# Antibody Fv design against Nitrospirota hydroxymyristoyl-ACP dehydratase

Target: MNTIRREIAACMTDLTESNHVLTSHFTFPDDFVGFQGHFPARKILPGVCQIQCVRFMLERWSTRTVALKEIVGAKYFAPIVPSEQVTCTCKEVRDTSEIFVLKAVLTKGEQKISEIKLKVRFVENNAEQ

Starting heavy (HC) and light (LC) chains, each numbered sequentially: VH: QVQLQESGPGLVKPSETLSLTCSVSGASISDYFWIWIRQPAGKGLEWIGRFLYRPKANYNPSLRSRVTMSVDTSKNQFSLKLTSVTAADTAVYYCARDGSPYIPGLGIAYWGQGTLVTVSS VL: DIQMTQSPATLSASVGDRVSITCRASQSNIIGPAWYQQKPGKAPKLLIYKASRLQSGVPSRFSGSGSGSEFTLTISSLQPDDFAIYYCQQLLVTSSTFGQGTKVEIK

This is the structural model for those sequences.
């Protein structure tokens, strides 16, 4: 298991579904691994970590591993710094074994942080013996 | 074959610290999420916490102020400390592994045999 | 905070009976529960995860169902080996809660 996936698991505080929309909140502590070297004067969450948060939301919701097929698009409007609560909302999520495209929006309060569009597929995963 | 074994003192005095270690074989401690559960005699199961990565863990809110979990990767062990114990902390303590290396909360498929800890003067 | 209310507390049944145990979460959660069997002096044994997924090696007479806030463990034809205590467990993002337990005993 890579370090970033383990630490993202610790940054998620909830996961809910309402009206076919997944919503979760994340808070990244000052010592989160994604801030290492990014940047010494001002810690800013890398865009790749935001994509990993979306992936983890899908994995927790579905209890399946997510195969990321394509980052269809990613737009970043504002930075995420330590200790800020960020809301991630995923729409067009499908409970299917087929490839599908979803849309995710990250916000801080009313401020839009990013828009992410991913092409993914679920891979079945069972509890190990 | 994954095996978990609890070890530690079976008797702890009130107000002292309960310390337990779980030794793991058949899997690397670094690859999974690890859990402590306890059960007082004749009572139900109580989830204590899940270790995430050093030093982060999720703890039962009712125990959070008294509990610490840790990992020793070189010994393939994880540990529990519970401070300021009372008779109410007398229970069988189980260490356990979460069911998946990637997704926490998939159920608890691997349990230790349990160890009784008695809190008594 | 999600609480798991399990019912009944005790269930008396005969070999061959169909039995059901209910677990209700205090609020809706999309992460489905696990179910465990525990015999005296033994650690719990995982039966069902994600509400309805049967754990490997568990007999097919065990099944789980439900969604949202209400979940059921069913034993389709009770066997002598099935007299035990059963627990549900809600697996939240940052915590977990077990139900109070249901003792299934001989009538």
């Amino acid at each position: 298991m890579n370090t970033i996936r383990r630490e993202i698991a610790a940054c998620m505080t909830d996961l809910t579904e309402s009206n076919h929309v997944l919503t979760s909140h994340f808070t990244f502590p000052d010592d989160f691994v994604g801030f290492q070297g990014h940047f010494p004067a001002r810690k800013i969450l890398p865009g790749v970590c935001q994509i990993q948060c979306v992936r983890f939301m899908l994995e927790r919701w579905s209890t399946r591993t997510v195969a990321l097929k394509e980052i269809v698009g990613a737009k970043y409007f504002a930075p995420i710094v330590p200790s800020e609560q960020v809301t991630c909302t995923c729409k067009e999520v499908r409970d299917t074994s087929e490839i599908f495209v979803l849309k995710a929006v990250l916000t801080k309060g009313e401020q839009k942080i990013s828009e992410i569009k991913l092409k993914v597929r679920f891979v079945e995963n069972n509890a190990e013996q | 074959q994954v095996q978990l074994q609890e070890s530690g003192p079976g008797l702890v005095k009130p107000s002292e610290t309960l310390s337990l270690t779980c030794s793991v074989s058949g899997a690397s401690i670094s690859d999974y999420f690890w859990i402590w559960i306890r059960q007082p005699a004749g009572k139900g199961l109580e989830w204590i916490g899940r270790f995430l990565y050093r030093p982060k863990a999720n703890y039962n809110p009712s125990l959070r102020s008294r509990v610490t979990m840790s990992v020793d990767t070189s010994k393939n062990q994880f540990s529990l400390k519970l401070t300021s114990v009372t008779a109410a902390d007398t229970a069988v303590y189980y260490c356990a592994r979460d069911g998946s290396p990637y997704i926490p909360g998939l159920g608890i498929a691997y349990w230790g045999q349990g160890t009784l800890v008695t809190v008594s003067s | 905070d999600i609480q798991m209310t399990q019912s009944p507390a005790t269930l008396s049944a005969s070999v061959g009976d169909r039995v059901s145990i209910t677990c209700r979460a205090s609020q809706s959660n999309i992460i489905g529960p696990a179910w465990y069997q525990q015999k005296p002096g033994k650690a719990p044994k995982l039966l069902i995860y994600k509400a309805s997924r049967l754990q490997s090696g568990v007999p097919s007479r065990f099944s789980g169902s439900g969604s949202g806030s209400e979940f059921t463990l069913t034993i389709s034809s009770l066997q002598p080996d099935d007299f035990a205590i059963y627990y549900c467990q809600q697996l939240l993002v940052t915590s977990s809660t077990f139900g109070q337990g249901t003792k299934v005993e001989i009538k």

All structures and binding effects here are computed predictions, not measurements.

## Loops facing the N-terminal helix

Trial 1. HC D31 grazes target M1 and R6; LC I30 packs against target L15, E17 and W61. What does HC D31F + LC I30K do to affinity?

Prediction: Lowers it sharply. No reliable pose emerges. Lysine may suit that largely hydrophobic patch poorly, though either replacement could be responsible.

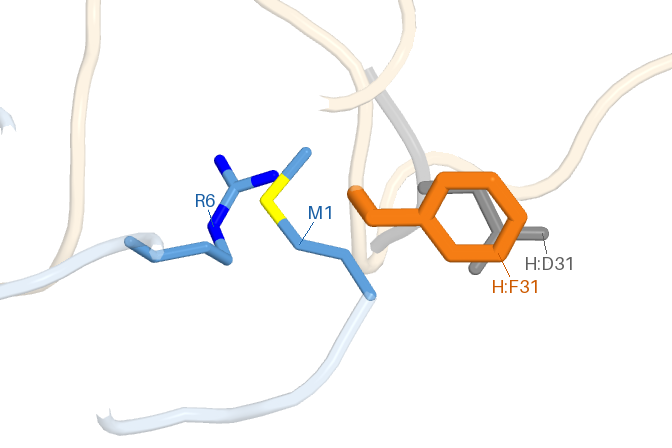
HC D31F near target M1 and R6, with the old side chain gray, the new orange and target residues blue. The close-ups each come from a single predicted structure, whose polar contacts are dashed; the text follows the consensus of the predictions, so the two can differ.

Trial 2. HC K56 forms a salt bridge with target D31; HC Y102 packs against target R5. Does HC K56R + Y102L raise, lower or preserve binding?

Prediction: Raises it. Arginine keeps the bridge and reaches target P29, while leucine touches target M1 and R5. Broader packing may help. Both replacements enter the baseline.

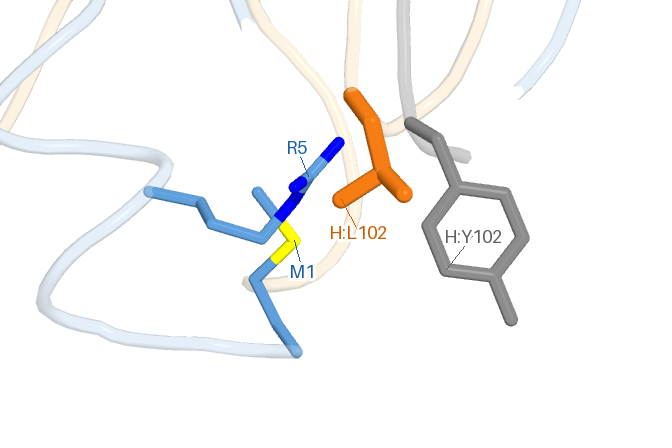
HC Y102L near target M1 and R5.

Trial 3. HC F33 rests on target R6 and A9, and HC I103 on target E59 and R60. Is HC F33Y + I103N a gain, a loss or neutral for binding?

Prediction: A large loss. The complex cannot be placed confidently. Both replacements put polar groups into packing contacts, where shedding water may be costly.

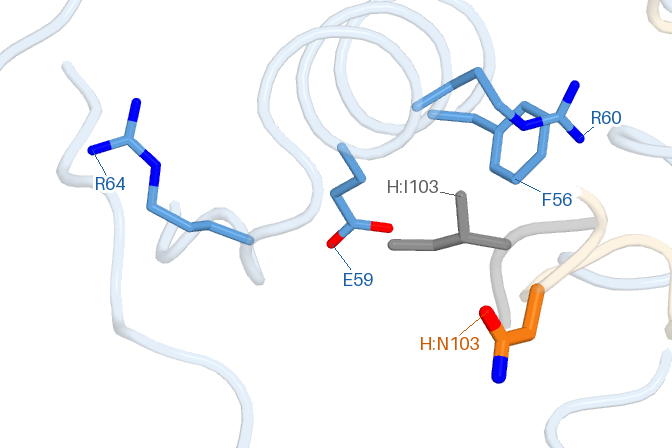
HC I103N near target F56, E59, R60 and R64.

## CDR-H2 and neighboring loops

Trial 4. HC R56 contacts target P29 and D31; HC G99 skims target Q129. After HC R56H + G99V, does the Fv bind more or less avidly?

Prediction: Apparently neither, so the baseline stays. The pose shifts, with histidine touching target P29 and hydrogen-bonding to target D31, while valine adds little. A hydrogen bond seems able to substitute for the salt bridge.

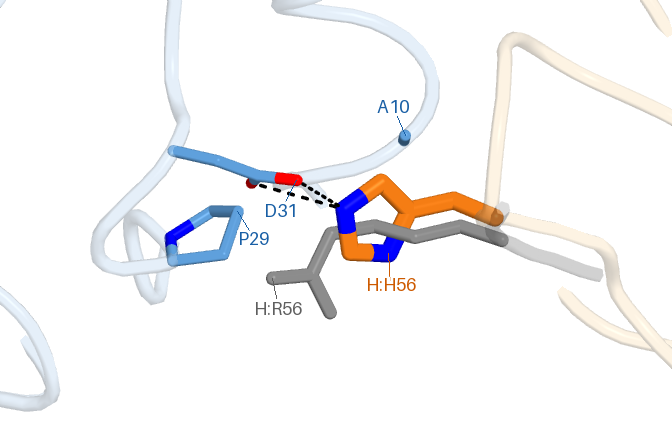
HC R56H near target A10, P29 and D31.

Trial 5. HC I103 packs against target E59 and R60; LC N29 brushes target T16, E17 and S18. Could HC I103T + LC N29I tighten the hold?

Prediction: No, a far looser hold, without a dependable pose. A second polar replacement for HC I103 suggests that its hydrocarbon bulk matters, although neither is tested alone.

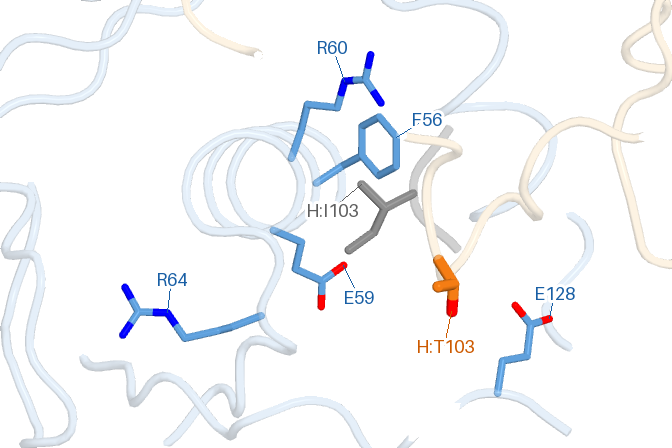
HC I103T near target F56, E59, R60, R64 and E128.

Trial 6. HC Y32 makes a backbone hydrogen bond to target R6; HC R56 touches target P29 and pairs with target D31. Does HC Y32F + R56L leave binding unchanged?

Prediction: No, binding drops steeply, and the pose becomes uncertain. Phenylalanine could keep a backbone bond, but leucine, unlike lysine, arginine or histidine, offers the aspartate no polar partner. That may contribute.

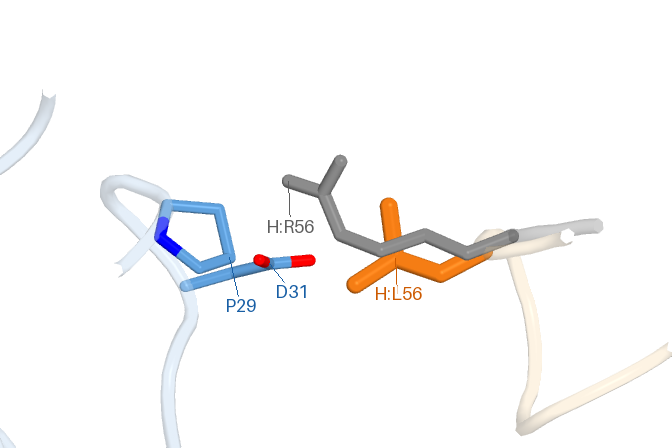
HC R56L near target P29 and D31.

Trial 7. HC Y32 bonds through its backbone to target R6; HC Y110 has no consistent target contact. What does HC Y32P + Y110E do to affinity?

Prediction: Lowers it greatly. No convincing pose appears. Proline lacks an amide hydrogen and may distort CDR-H1, while both replacements of HC Y32 remove a hydroxyl. The glutamate's share is unknown.

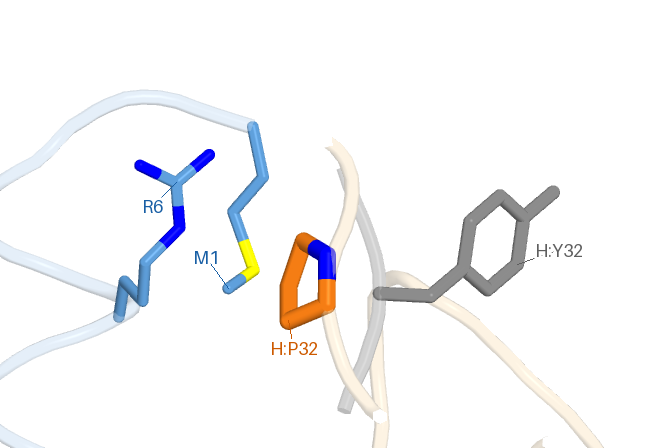
HC Y32P near target M1 and R6.

## In and around CDR-H3

Trial 8. HC G107 and LC Q55 both graze target Q129. Does HC G107E + LC Q55H raise, lower or preserve binding?

Prediction: Raises it substantially, and both join the baseline. Neither new residue steadily touches the target. HC I103 gains target T63, and LC I30 takes over target L15 from LC I31. These contacts hardly explain the gain, which may be indirect.

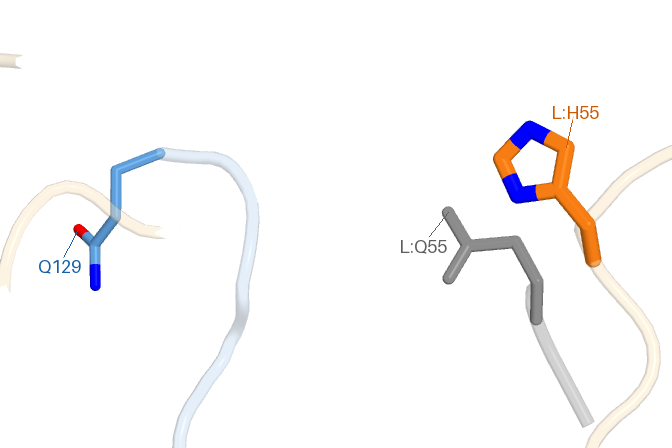
LC Q55H near target Q129.

Trial 9. HC P55 makes no lasting target contact; HC R97 barely reaches target E128. Is HC P55R + R97K a gain, a loss or neutral for binding?

Prediction: A large loss. Neither new side chain engages the target. The pose shifts, and LC I30 leaves target L15, T16 and E17. The original residues may support the loops' shapes.

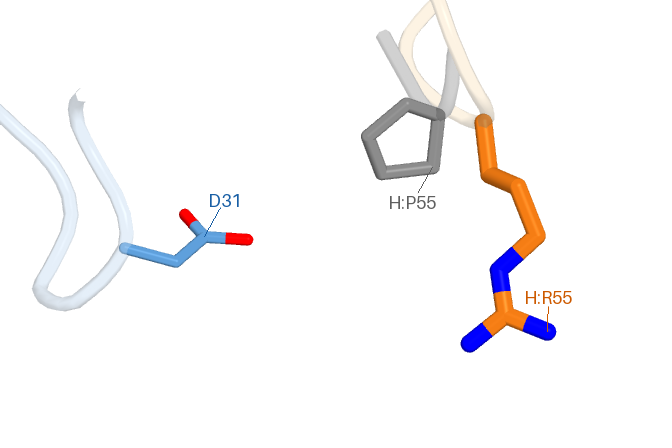
HC P55R near target D31.

Trial 10. HC P101 skims target R6, and HC G105 skims target R60. After HC P101G + G105L, does the Fv bind more or less avidly?

Prediction: More avidly, it seems, and both are carried forward. In a shifted pose, leucine packs against target F56 and R60, with a backbone hydrogen bond to the latter. HC R56 trades its salt bridge for a bond to target A10's backbone. Leucine plausibly covers nonpolar surface, while glycine, barely touching target N126, may let the loop adjust.

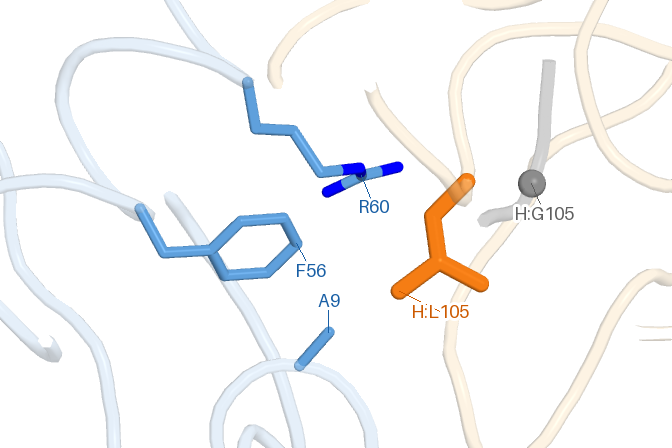
HC G105L near target A9, F56 and R60.

Trial 11. HC P104 sits against target M1 and F56; LC K50 packs on target W61 and T63 and hydrogen-bonds to the tryptophan's backbone. Could HC P104Y + LC K50F tighten the hold?

Prediction: No, a much looser hold, with no credible pose. Tyrosine may crowd the site or relax the turn, and phenylalanine's side chain cannot donate lysine's hydrogen bond.

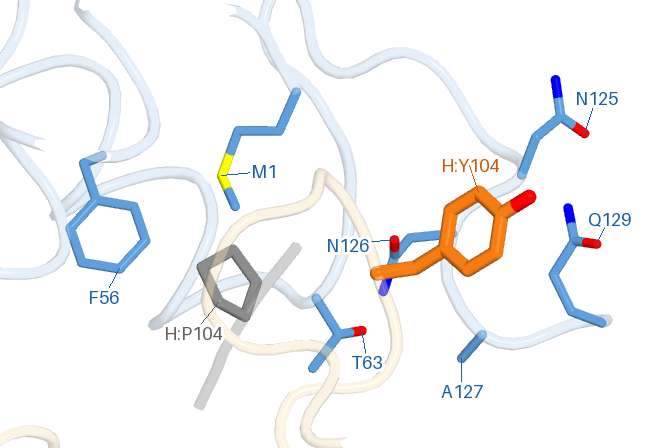
HC P104Y near target M1, F56, T63 and the C-terminal tail.

## The A10 patch and the target's tail

Trial 12. HC F33 covers target M1, R6, A9 and A10; LC V93 also touches target A10. Does HC F33Y + LC V93F leave binding unchanged?

Prediction: No, binding falls sharply, and no trustworthy pose remains. HC F33Y now appears in two large losses, hinting that its hydroxyl fits badly, though the bulkier LC phenylalanine could also clash.

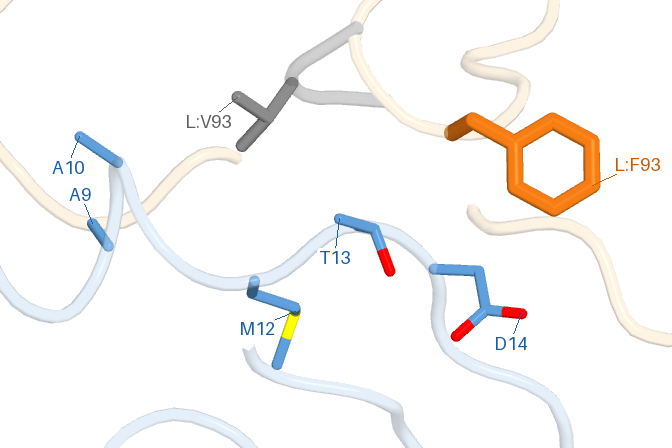
LC V93F near target A9, A10, M12, T13 and D14.

Trial 13. HC G101 grazes target N126; LC R53 brushes target S62, T63 and D95. What does HC G101S + LC R53Q do to affinity?

Prediction: Lowers it. Neither replacement holds a contact, and HC L106 loses target R60 and T63. Serine may restrict a loop that benefits from glycine's flexibility.

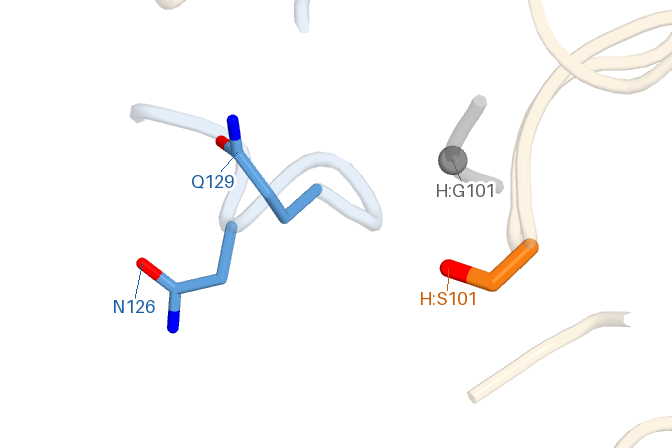
HC G101S near target N126 and Q129.

Trial 14. HC Y53 lies on target R6, E7 and A10; HC G101 skims target N126. Does HC Y53S + G101S raise, lower or preserve binding?

Prediction: Lowers it. HC S53 scarcely reaches the helix, and HC S101 again lacks steady contact. A new salt bridge from HC R56 to target E7 does not compensate. Lost ring packing, reduced flexibility or both may be responsible.

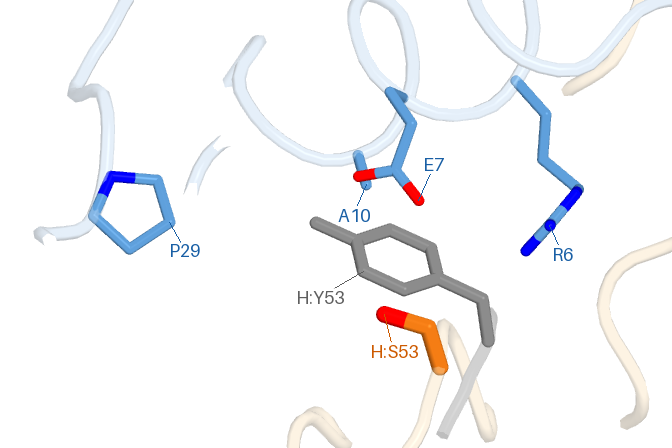
HC Y53S near target R6, E7, A10 and P29.

## What this target wants

The best design is the trial 10 baseline, carrying HC K56R + P101G + Y102L + G105L + G107E and LC Q55H. It is predicted to bind far better than the start.

Final sequences: VH: QVQLQESGPGLVKPSETLSLTCSVSGASISDYFWIWIRQPAGKGLEWIGRFLYRPRANYNPSLRSRVTMSVDTSKNQFSLKLTSVTAADTAVYYCARDGSGLIPLLEIAYWGQGTLVTVSS VL: DIQMTQSPATLSASVGDRVSITCRASQSNIIGPAWYQQKPGKAPKLLIYKASRLHSGVPSRFSGSGSGSEFTLTISSLQPDDFAIYYCQQLLVTSSTFGQGTKVEIK

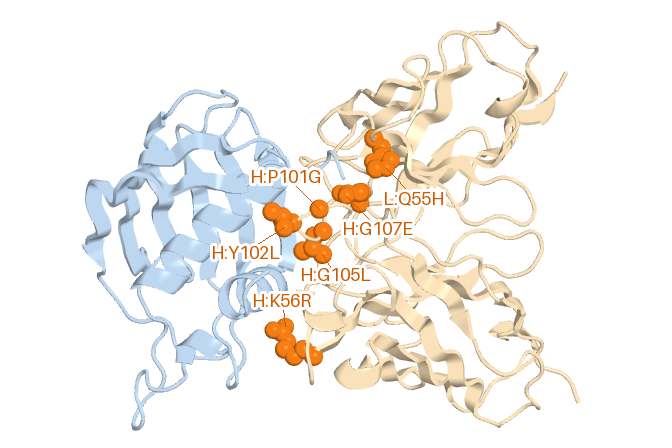
The final complex, with the target pale blue, the binder pale orange and changed side chains as orange spheres.

The predictions favor a hydrophobic CDR-H3, HC L102 through L106, spread over target F56, E59, R60 and T63 to T65, with flexible glycine at HC 101. Against target R6 to A10, they favor the aromatic rings of HC F33 and Y53, plus a hydrogen-bond donor at HC 56. LC I31 supplies nonpolar packing on target L15 to E17, and LC K50 bonds to target W61's backbone. HC E107 and LC H55 are favored together despite lacking steady contacts.

The predictions argue against polar replacements at HC 33 and 103, leucine at HC 56, serine at HC 101, and larger aromatics at HC 104 or LC 93. Because every trial pairs two replacements, these individual preferences remain inferences.